Our target is a NUDIX hydrolase from Actinomycetes, one of a family of enzymes that typically cleave nucleoside diphosphate derivatives. The site we are looking at spans several strands, the end of a helix and the neighbouring loops, and the binder is a nanobody.

Here is the target: MGVGLIVVDAEGRVLLGRRIKAGEDPSWCLPGGHVEAGETIEQAAAREAEEEAGIDGTKPEVFAIGVQTTGSGVTAGAVATWPGTPPEVREPDVLESWGWYDPAALPEPLYPPSAMSLATWRGLPPPAGWRVYPVAAS

And here is the starting nanobody: ELQLVESGGGLVQAGGSLTVSCAASGFSIVIFMPGWSRQAPGKERELVAYINPGGIIIYEDTVKGRFTISRDNAKNTLYLQMNSLKPEDTAMYYCARLRIGDLGYEYWGQGTQVTVSG

Predicted starting complex, target first:
């Protein structure tokens, strides 16, 4: 199970990394990764933001669970206010840069789990191949 | 913890204008879906206007062009400017946080009454 974290700054922009991997076409993705044994989804989102971008002190809120309709992929979408720590490239073999983007003018293509989370957060229909289950605030 | 406090309601003549506001605490109106709903006497509550987190604004058809939703991010406050008011706009107006994904009401305030006399 994965998680993507939408980190939002004071102007309403979102944090995306330029994803690069050998054998893949480049894309843009949210901070995120796998939920580890013994973690909540919120804990995993915060940990991945710190590990990948050096952003400490996020307080993620999960708003959706996305399930791929053809396959076994499951990803949570979470959102947090940016705590003010400048993002750093900590995994340059996978993510070559971090940038802030207007949600109305996102770069293309988005990494598919990130596209699902961002569309859902924006109140748009989920991308083809996803079923999305909303999560109420506790 | 989470609170939504509406204010600014009152009595206004048909054709007049009124602005209601909503002070939010315990969550950010930038990263969630704030909106306004209303309930007229004897009617179902209806969604009037809302802002998606990406900044897309949606209006109910009967208020489009007359009502303007806005927010002040620094004050964490939502506004509804109502122009060209009609007697059928008479209702209790509620500020709400809408669930991302299906527009269900997660939280709402006590409401502020708007009465339009003609």
């Amino acid at each position: 199970m994965g998680v993507g974290l939408i980190v939002v700054d004071a102007e309403g922009r979102v944090l995306l990394g330029r994803r690069i991997k050998a054998g893949e076409d480049p894309s843009w993705c949210l901070p995120g990764g796998h939920v580890e044994a013994g973690e909540t989804i919120e804990q995993a989102a915060a940990r991945e933001a710190e590990e990948e971008a050096g952003i400490d002190g996020t307080k993620p809120e999960v708003f959706a669970i996305g399930v791929q309709t053809t396959g076994s992929g499951v990803t949570a979408g979470a959102v947090a206010t940016w705590p003010g720590t400048p993002p750093e490239v900590r995994e340059p073999d996978v993510l070559e840069s971090w940038g802030w983007y207007d949600p109305a003018a996102l770069p293309e293509p988005l990494y598919p789990p990130s596209a699902m989370s961002l569309a859902t957060w924006r109140g748009l229909p989920p991308p083809a191949g996803w079923r999305v289950y909303p999560v109420a605030a506790s | 913890e989470l609170q939504l406090v509406e204010s600014g309601g009152g009595l206004v003549q048909a054709g007049g204008s009124l602005t209601v506001s909503c002070a939010a605490s315990g969550f950010s109106i930038v990263i969630f879906m704030p909106g306004w709903s209303r309930q007229a006497p004897g009617k179902e509550r209806e969604l009037v206007a809302y802002i998606n987190p990406g900044g897309i604004i949606i209006y109910e058809d009967t208020v489009k062009g007359r009502f303007t939703i806005s927010r002040d991010n620094a004050k964490n406050t939502l506004y509804l400017q109502m122009n060209s008011l009609k007697p059928e706009d008479t209702a209790m107006y509620y500020c709400a946080r809408l669930r991302i994904g299906d527009l269900g009401y997660e939280y709402w305030g006590q409401g502020t009454q708007v009465t339009v006399s003609g």

Numbering runs sequentially along each chain, without an antibody scheme. In the binder's CDR1 loop, Ile31 rests against the target's Val8, Val79 and Ala80 and makes a backbone hydrogen bond to Trp121, while Phe32 lies against Glu61 and Val79. From CDR2, Asn52 and Pro53 meet the target's helix around Trp121 and Arg122. From CDR3, Arg97, Arg99, Ile100 and Glu106 also reach the target.

Each trial changes the best design so far and is compared with it. All structures and binding effects here are computed, and confirming them would take experiments.

## Trial 1: G101Y

We begin in CDR3 with G101Y, which underperforms in silico. The binder's Gly101 only grazes the target's Thr120 and Pro134, and with tyrosine there the complex cannot be modelled reliably. Perhaps the ring is too large for the space. We keep the starting design.

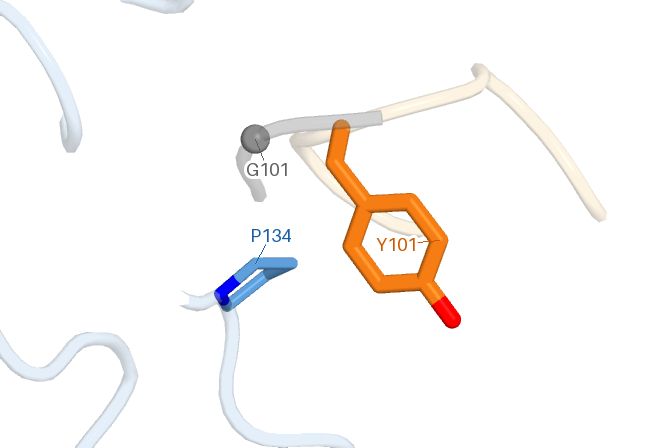
G101Y is shown beside target Pro134, with the old residue in gray, the new side chain in orange and the target's residues in blue. In every panel, a dashed line is a polar contact in that particular model; only those that persist from model to model count as bonds in the text.

## Trial 2: G101V

With G101V at the same position, the modelled interface improves. Where glycine hardly reached the target, valine settles against Val132 and Pro134. Elsewhere, binder Ile31 picks up target Thr81, and binder Pro53 loses target Arg122. Taken with the tyrosine, this suggests a nonpolar patch with room for a compact side chain. We carry Val101 forward.

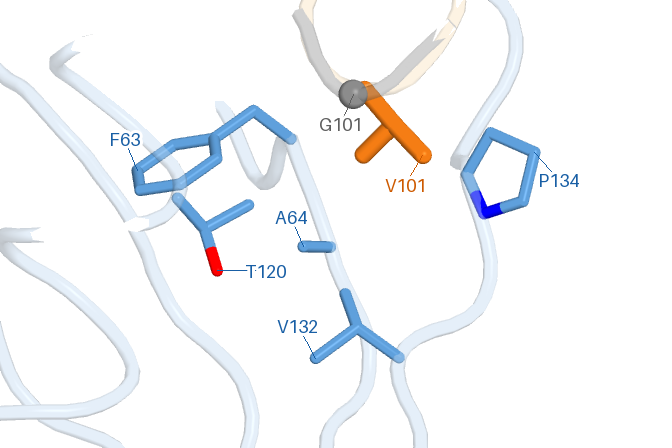
G101V is shown with target Phe63, Thr120, Val132 and Pro134.

## Trial 3: S28Q

S28Q, in CDR1, is predicted to be damaging. The binder's serine just brushes target Thr81, whereas glutamine lies against it, so the contacts alone do not explain the loss. One possibility is that holding a long, flexible side chain still costs more than the contact returns. Serine stays.

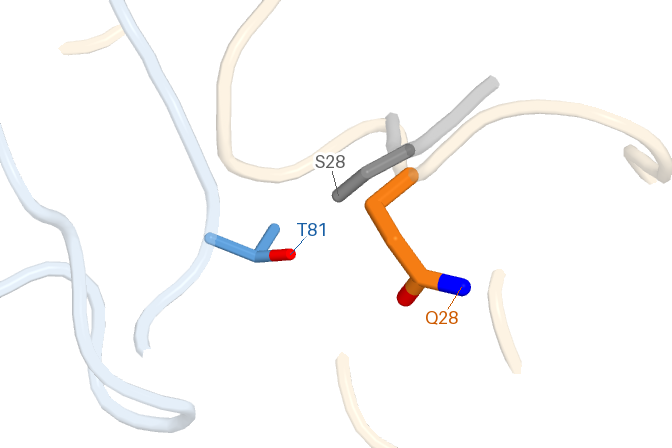
S28Q is shown next to target Thr81.

## Trial 4: N52E+E106V

When we pair changes in CDR2 and CDR3, N52E+E106V, the modelled interface deteriorates sharply. Binder Asn52 had been leaning on target Arg122 and hydrogen bonding to its backbone, while binder Glu106 lay against target Ala137. The variant has no dependable placement. Glutamate may look like a natural partner for arginine, but its side chain cannot donate a hydrogen bond as asparagine's can. Either change could be responsible, and we keep neither.

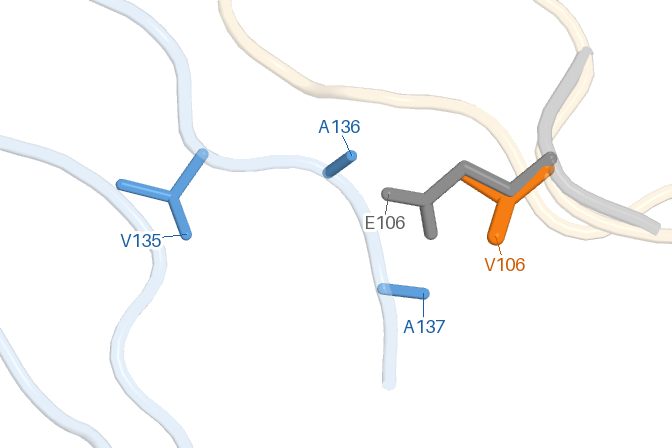
E106V is laid onto the earlier design's pose, beside target Val135, Ala136 and Ala137.

## Trial 5: S28Y+I31R

S28Y+I31R, both in CDR1, underperforms in silico by a wide margin. Binder Ser28 had only a glancing contact with Thr81, but Ile31 was nestled among the target's Val8, Val79, Ala80 and Thr81. How the variant would sit is uncertain. A long, charged arginine plausibly suits that largely nonpolar patch poorly, though the tyrosine may contribute too. Both are dropped.

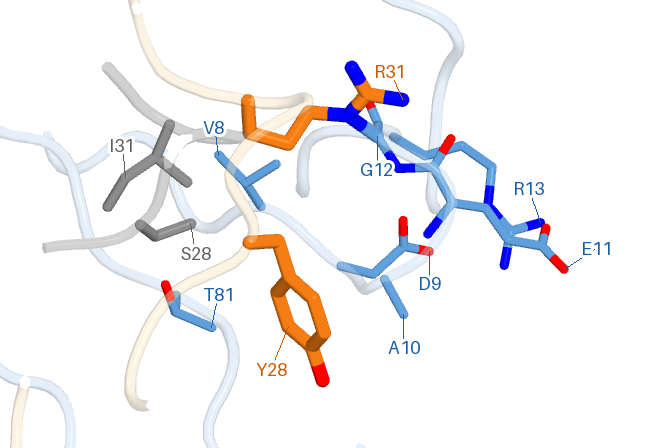
S28Y+I31R is shown with the target's stretch from Val8 to Arg13, and Thr81.

## Trial 6: E106F

E106F, in CDR3, is predicted to be severely damaging. The binder's glutamate rested on target Ala137, and with phenylalanine we get no trustworthy arrangement of the complex. This spot beside the target's tail may prefer a polar side chain. That would also fit the valine in trial 4, although it came with another change. Glu106 remains.

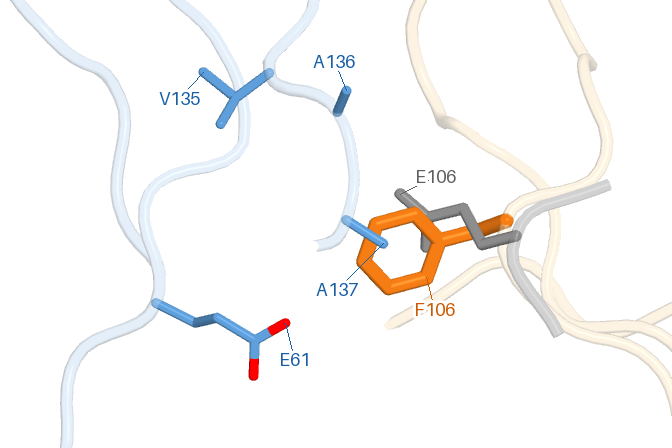
E106F is shown with target Glu61, Val135, Ala136 and Ala137.

## Trial 7: I100W

Staying in CDR3, we try I100W, and the modelled interface deteriorates greatly. Binder Ile100 fitted against the target's Phe63, Thr120 and Trp121, while the tryptophan variant cannot be placed with confidence. Aromatic neighbours might seem to invite another ring, but there is probably too little room for one this big. We leave the change behind.

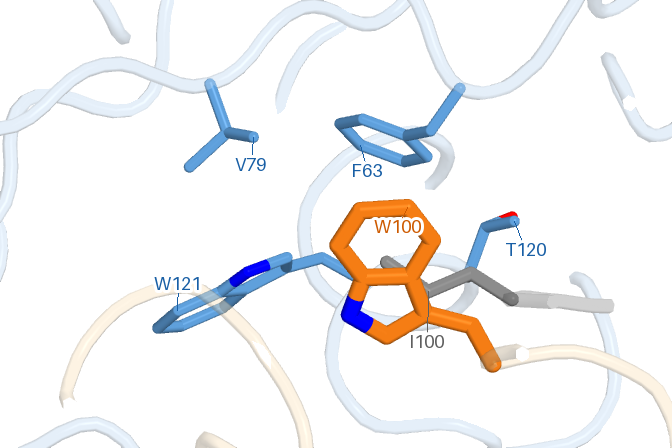
I100W is shown among target Phe63, Val79, Thr120 and Trp121.

## Trial 8: S28T

S28T, in CDR1, is predicted to be tolerated, with about the same performance as the best design so far. Threonine makes a hydrogen bond to target Thr81, which serine only skimmed. A hydrogen bond at the rim of an interface often just replaces one to water, which may be why nothing is gained. We stay with serine.

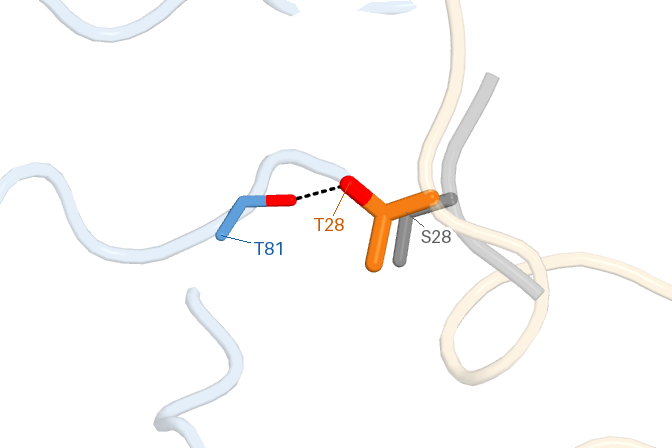
S28T is shown beside target Thr81.

## Trial 9: F32H+R97L

F32H+R97L, spanning CDR1 and CDR3, underperforms in silico. Both binder positions face target Glu61: Phe32 lay against it and Val79, and Arg97 formed a salt bridge with it. Histidine now hydrogen bonds to Glu61 but leaves Val79, and leucine makes no lasting contact. Binder Val30 gains target Val8, while binder Ile100 loses target Thr120. The new hydrogen bond seems a poor exchange for a charge pair and aromatic packing, though we cannot separate the two effects. Neither change is kept.

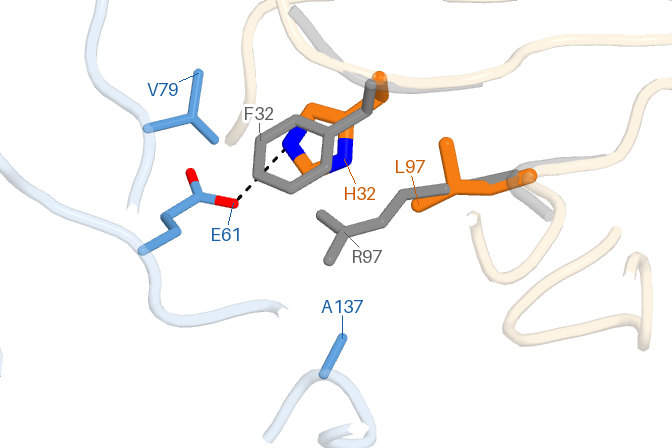
F32H+R97L is shown with target Glu61, Val79 and Ala137.

## Trial 10: I31W

With I31W in CDR1, the modelled interface deteriorates steeply. The binder's isoleucine covered target Val8, Val79, Ala80 and Thr81 while its backbone bonded to Trp121. Tryptophan leaves the binding geometry unresolved. Since it is also hydrophobic, bulk is the likely problem, perhaps pushing the backbone away from its partner. The change is set aside.

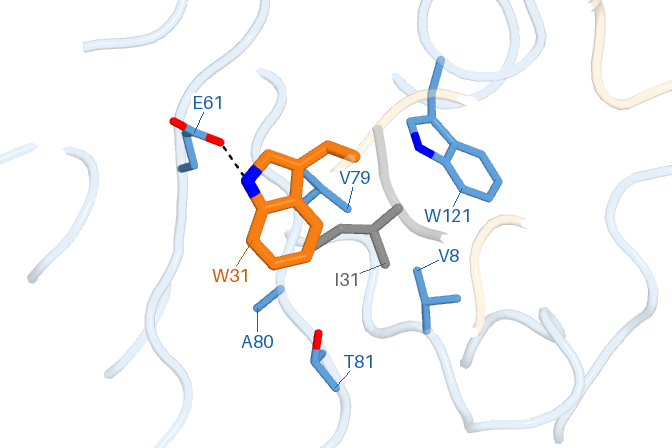
I31W is shown with target Val8, Val79, Ala80, Thr81 and Trp121.

## Trial 11: I31D

I31D, at the same binder position, is predicted to be highly damaging. In place of isoleucine's fit against the target's Val8 and Val79, we have no reliable model to inspect. Aspartate is small, so here we suspect the cost of stripping water from a charge next to nonpolar groups. The best design so far still carries only G101V.

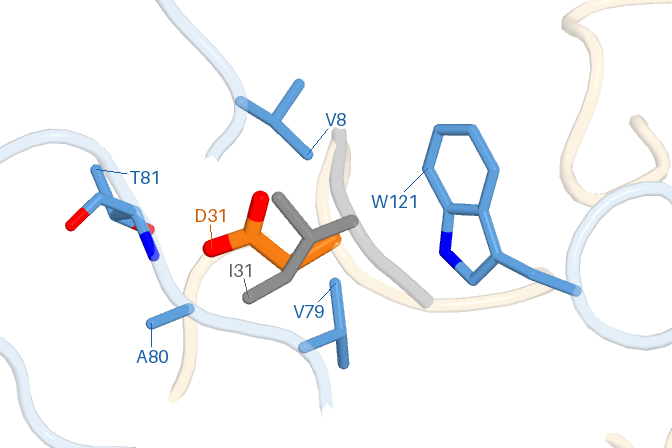
I31D is laid onto the earlier design's pose, with target Val8, Val79, Ala80, Thr81 and Trp121.

## Trial 12: P34M+I100P

P34M+I100P, in CDR1 and CDR3, outperforms the best design so far in silico by a wide margin. Binder position 34 has no persistent target contact as either proline or methionine. Pro100 keeps isoleucine's contacts with target Phe63 and Thr120 and gives up Trp121.

These contacts do not account for the gain. Proline may hold CDR3 in a suitable shape, or methionine may improve the nanobody's internal packing. We cannot credit either alone, and both go forward.

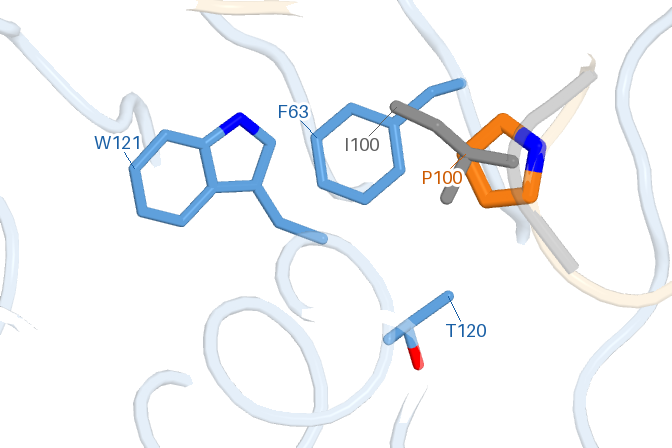
I100P is shown with target Phe63, Thr120 and Trp121.

## Trial 13: N52W

Over in CDR2, N52W underperforms in silico. Tryptophan lies across target Arg122 and Gly123, but asparagine's hydrogen bond to the Arg122 backbone disappears, and binder Pro100 loses target Thr120. A small, well-placed polar group appears to be worth more here than a broad ring. We retain Asn52.

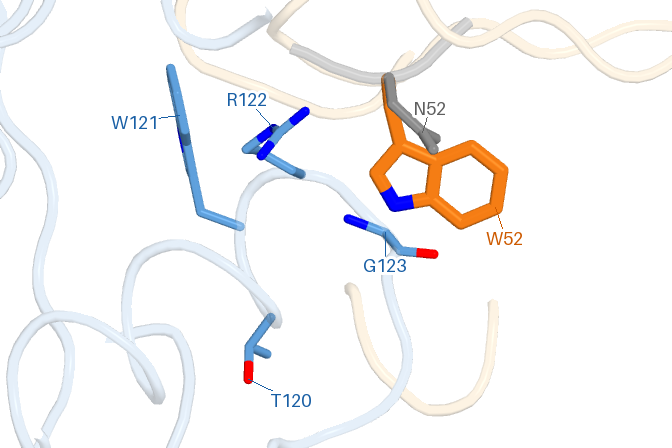
N52W is shown along target Thr120, Trp121, Arg122 and Gly123.

## Trial 14: F32R+P53L

F32R+P53L, in CDR1 and CDR2, is predicted to be strongly damaging. Arginine trades phenylalanine's packing against target Glu61 and Val79 for a salt bridge to Glu61. Leucine keeps proline's contact with target Trp121 and adds Arg122. But look at CDR3: binder Arg99 loses target Pro134, and binder Pro100 loses target Phe63 and Thr120. The new local contacts may come at the price of shifting the whole nanobody. We discard the pair.

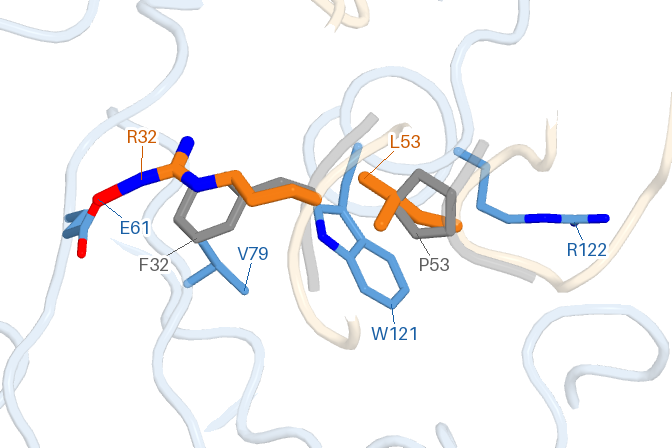
F32R+P53L is shown with target Glu61, Val79, Trp121 and Arg122.

## Trial 15: F32Y+P53I

At the same positions we try F32Y+P53I, and the modelled interface deteriorates severely. Tyrosine hydrogen bonds to target Glu61 but lacks phenylalanine's packing, while isoleucine reaches target Pro103 and Arg122 as well as Trp121. As in trials 9 and 14, a polar link to Glu61 accompanies the loss of Val79. That may be a poor trade, although losing proline's rigidity in CDR2 could matter too. Phe32 and Pro53 stay.

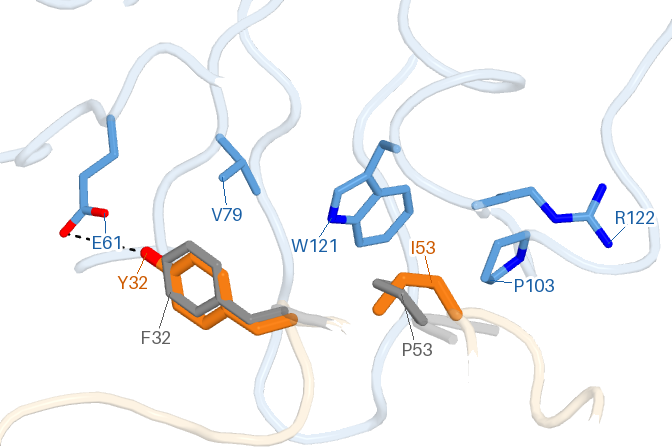
F32Y+P53I is shown with target Glu61, Val79, Pro103, Trp121 and Arg122.

## Trial 16: I31A

I31A, in CDR1, is predicted to be advantageous. Alanine preserves the contact with target Val8 and the backbone hydrogen bond to Trp121, while letting go of Val79 and Ala80. Binder Tyr107 also loses target Ala137. Reduced contact does not itself explain the gain, but a small nonpolar residue may let the backbone sit more comfortably. That reading fits the losses with tryptophan, aspartate and the arginine-containing pair. We keep Ala31.

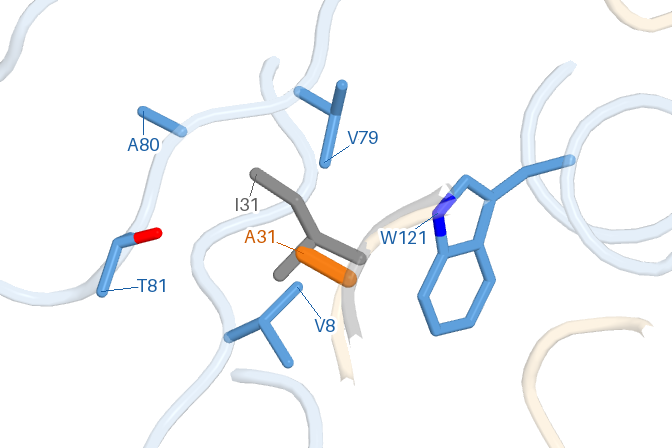
I31A is shown with target Val8, Val79, Ala80, Thr81 and Trp121.

## What this target wants

The overall best design carries I31A+P34M+I100P+G101V. It far outperforms the start in silico, and its interface is predicted with confidence.

Here is its sequence: ELQLVESGGGLVQAGGSLTVSCAASGFSIVAFMMGWSRQAPGKERELVAYINPGGIIIYEDTVKGRFTISRDNAKNTLYLQMNSLKPEDTAMYYCARLRPVDLGYEYWGQGTQVTVSG

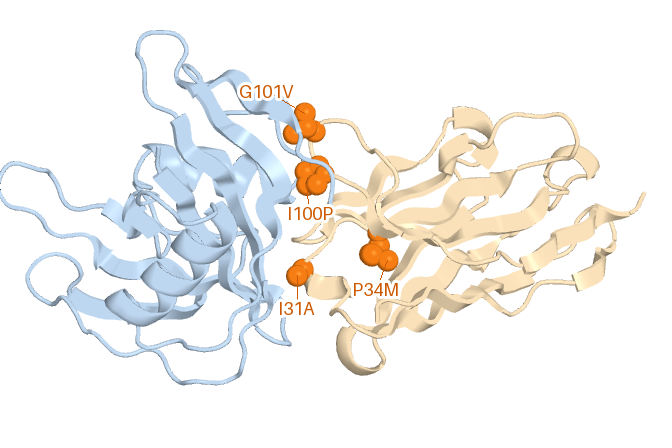
The whole final complex is shown with the target in pale blue, the binder in pale orange and the side chains that differ from the start as orange spheres.

So what do the predictions favor? In CDR1, they favor a small nonpolar residue at position 31, touching target Val8 with its backbone bonded to Trp121. Around target Glu61, they favor the binder's Phe32 for packing and Arg97 for a salt bridge. At the target's helix, they favor Asn52 bonding to the Arg122 backbone and Pro53 against Trp121, with binder Ile56 on nearby Leu124. Remember that the evidence for positions 32, 53 and 97 comes only from paired changes.

In CDR3, the preference is for compact nonpolar side chains: Pro100, introduced together with Met34, against target Phe63 and Thr120, and Val101 against target Pro134, which the binder's Arg99 and Asp102 also touch. Glutamate fares best of the residues tried at 106.

The predictions steer us away from large rings at binder positions 31, 52, 100, 101 and 106, from charge at 31, and from exchanging packing at 32 for a polar contact. On this surface, they favor side chains that fit the available space over those that simply touch more of the target.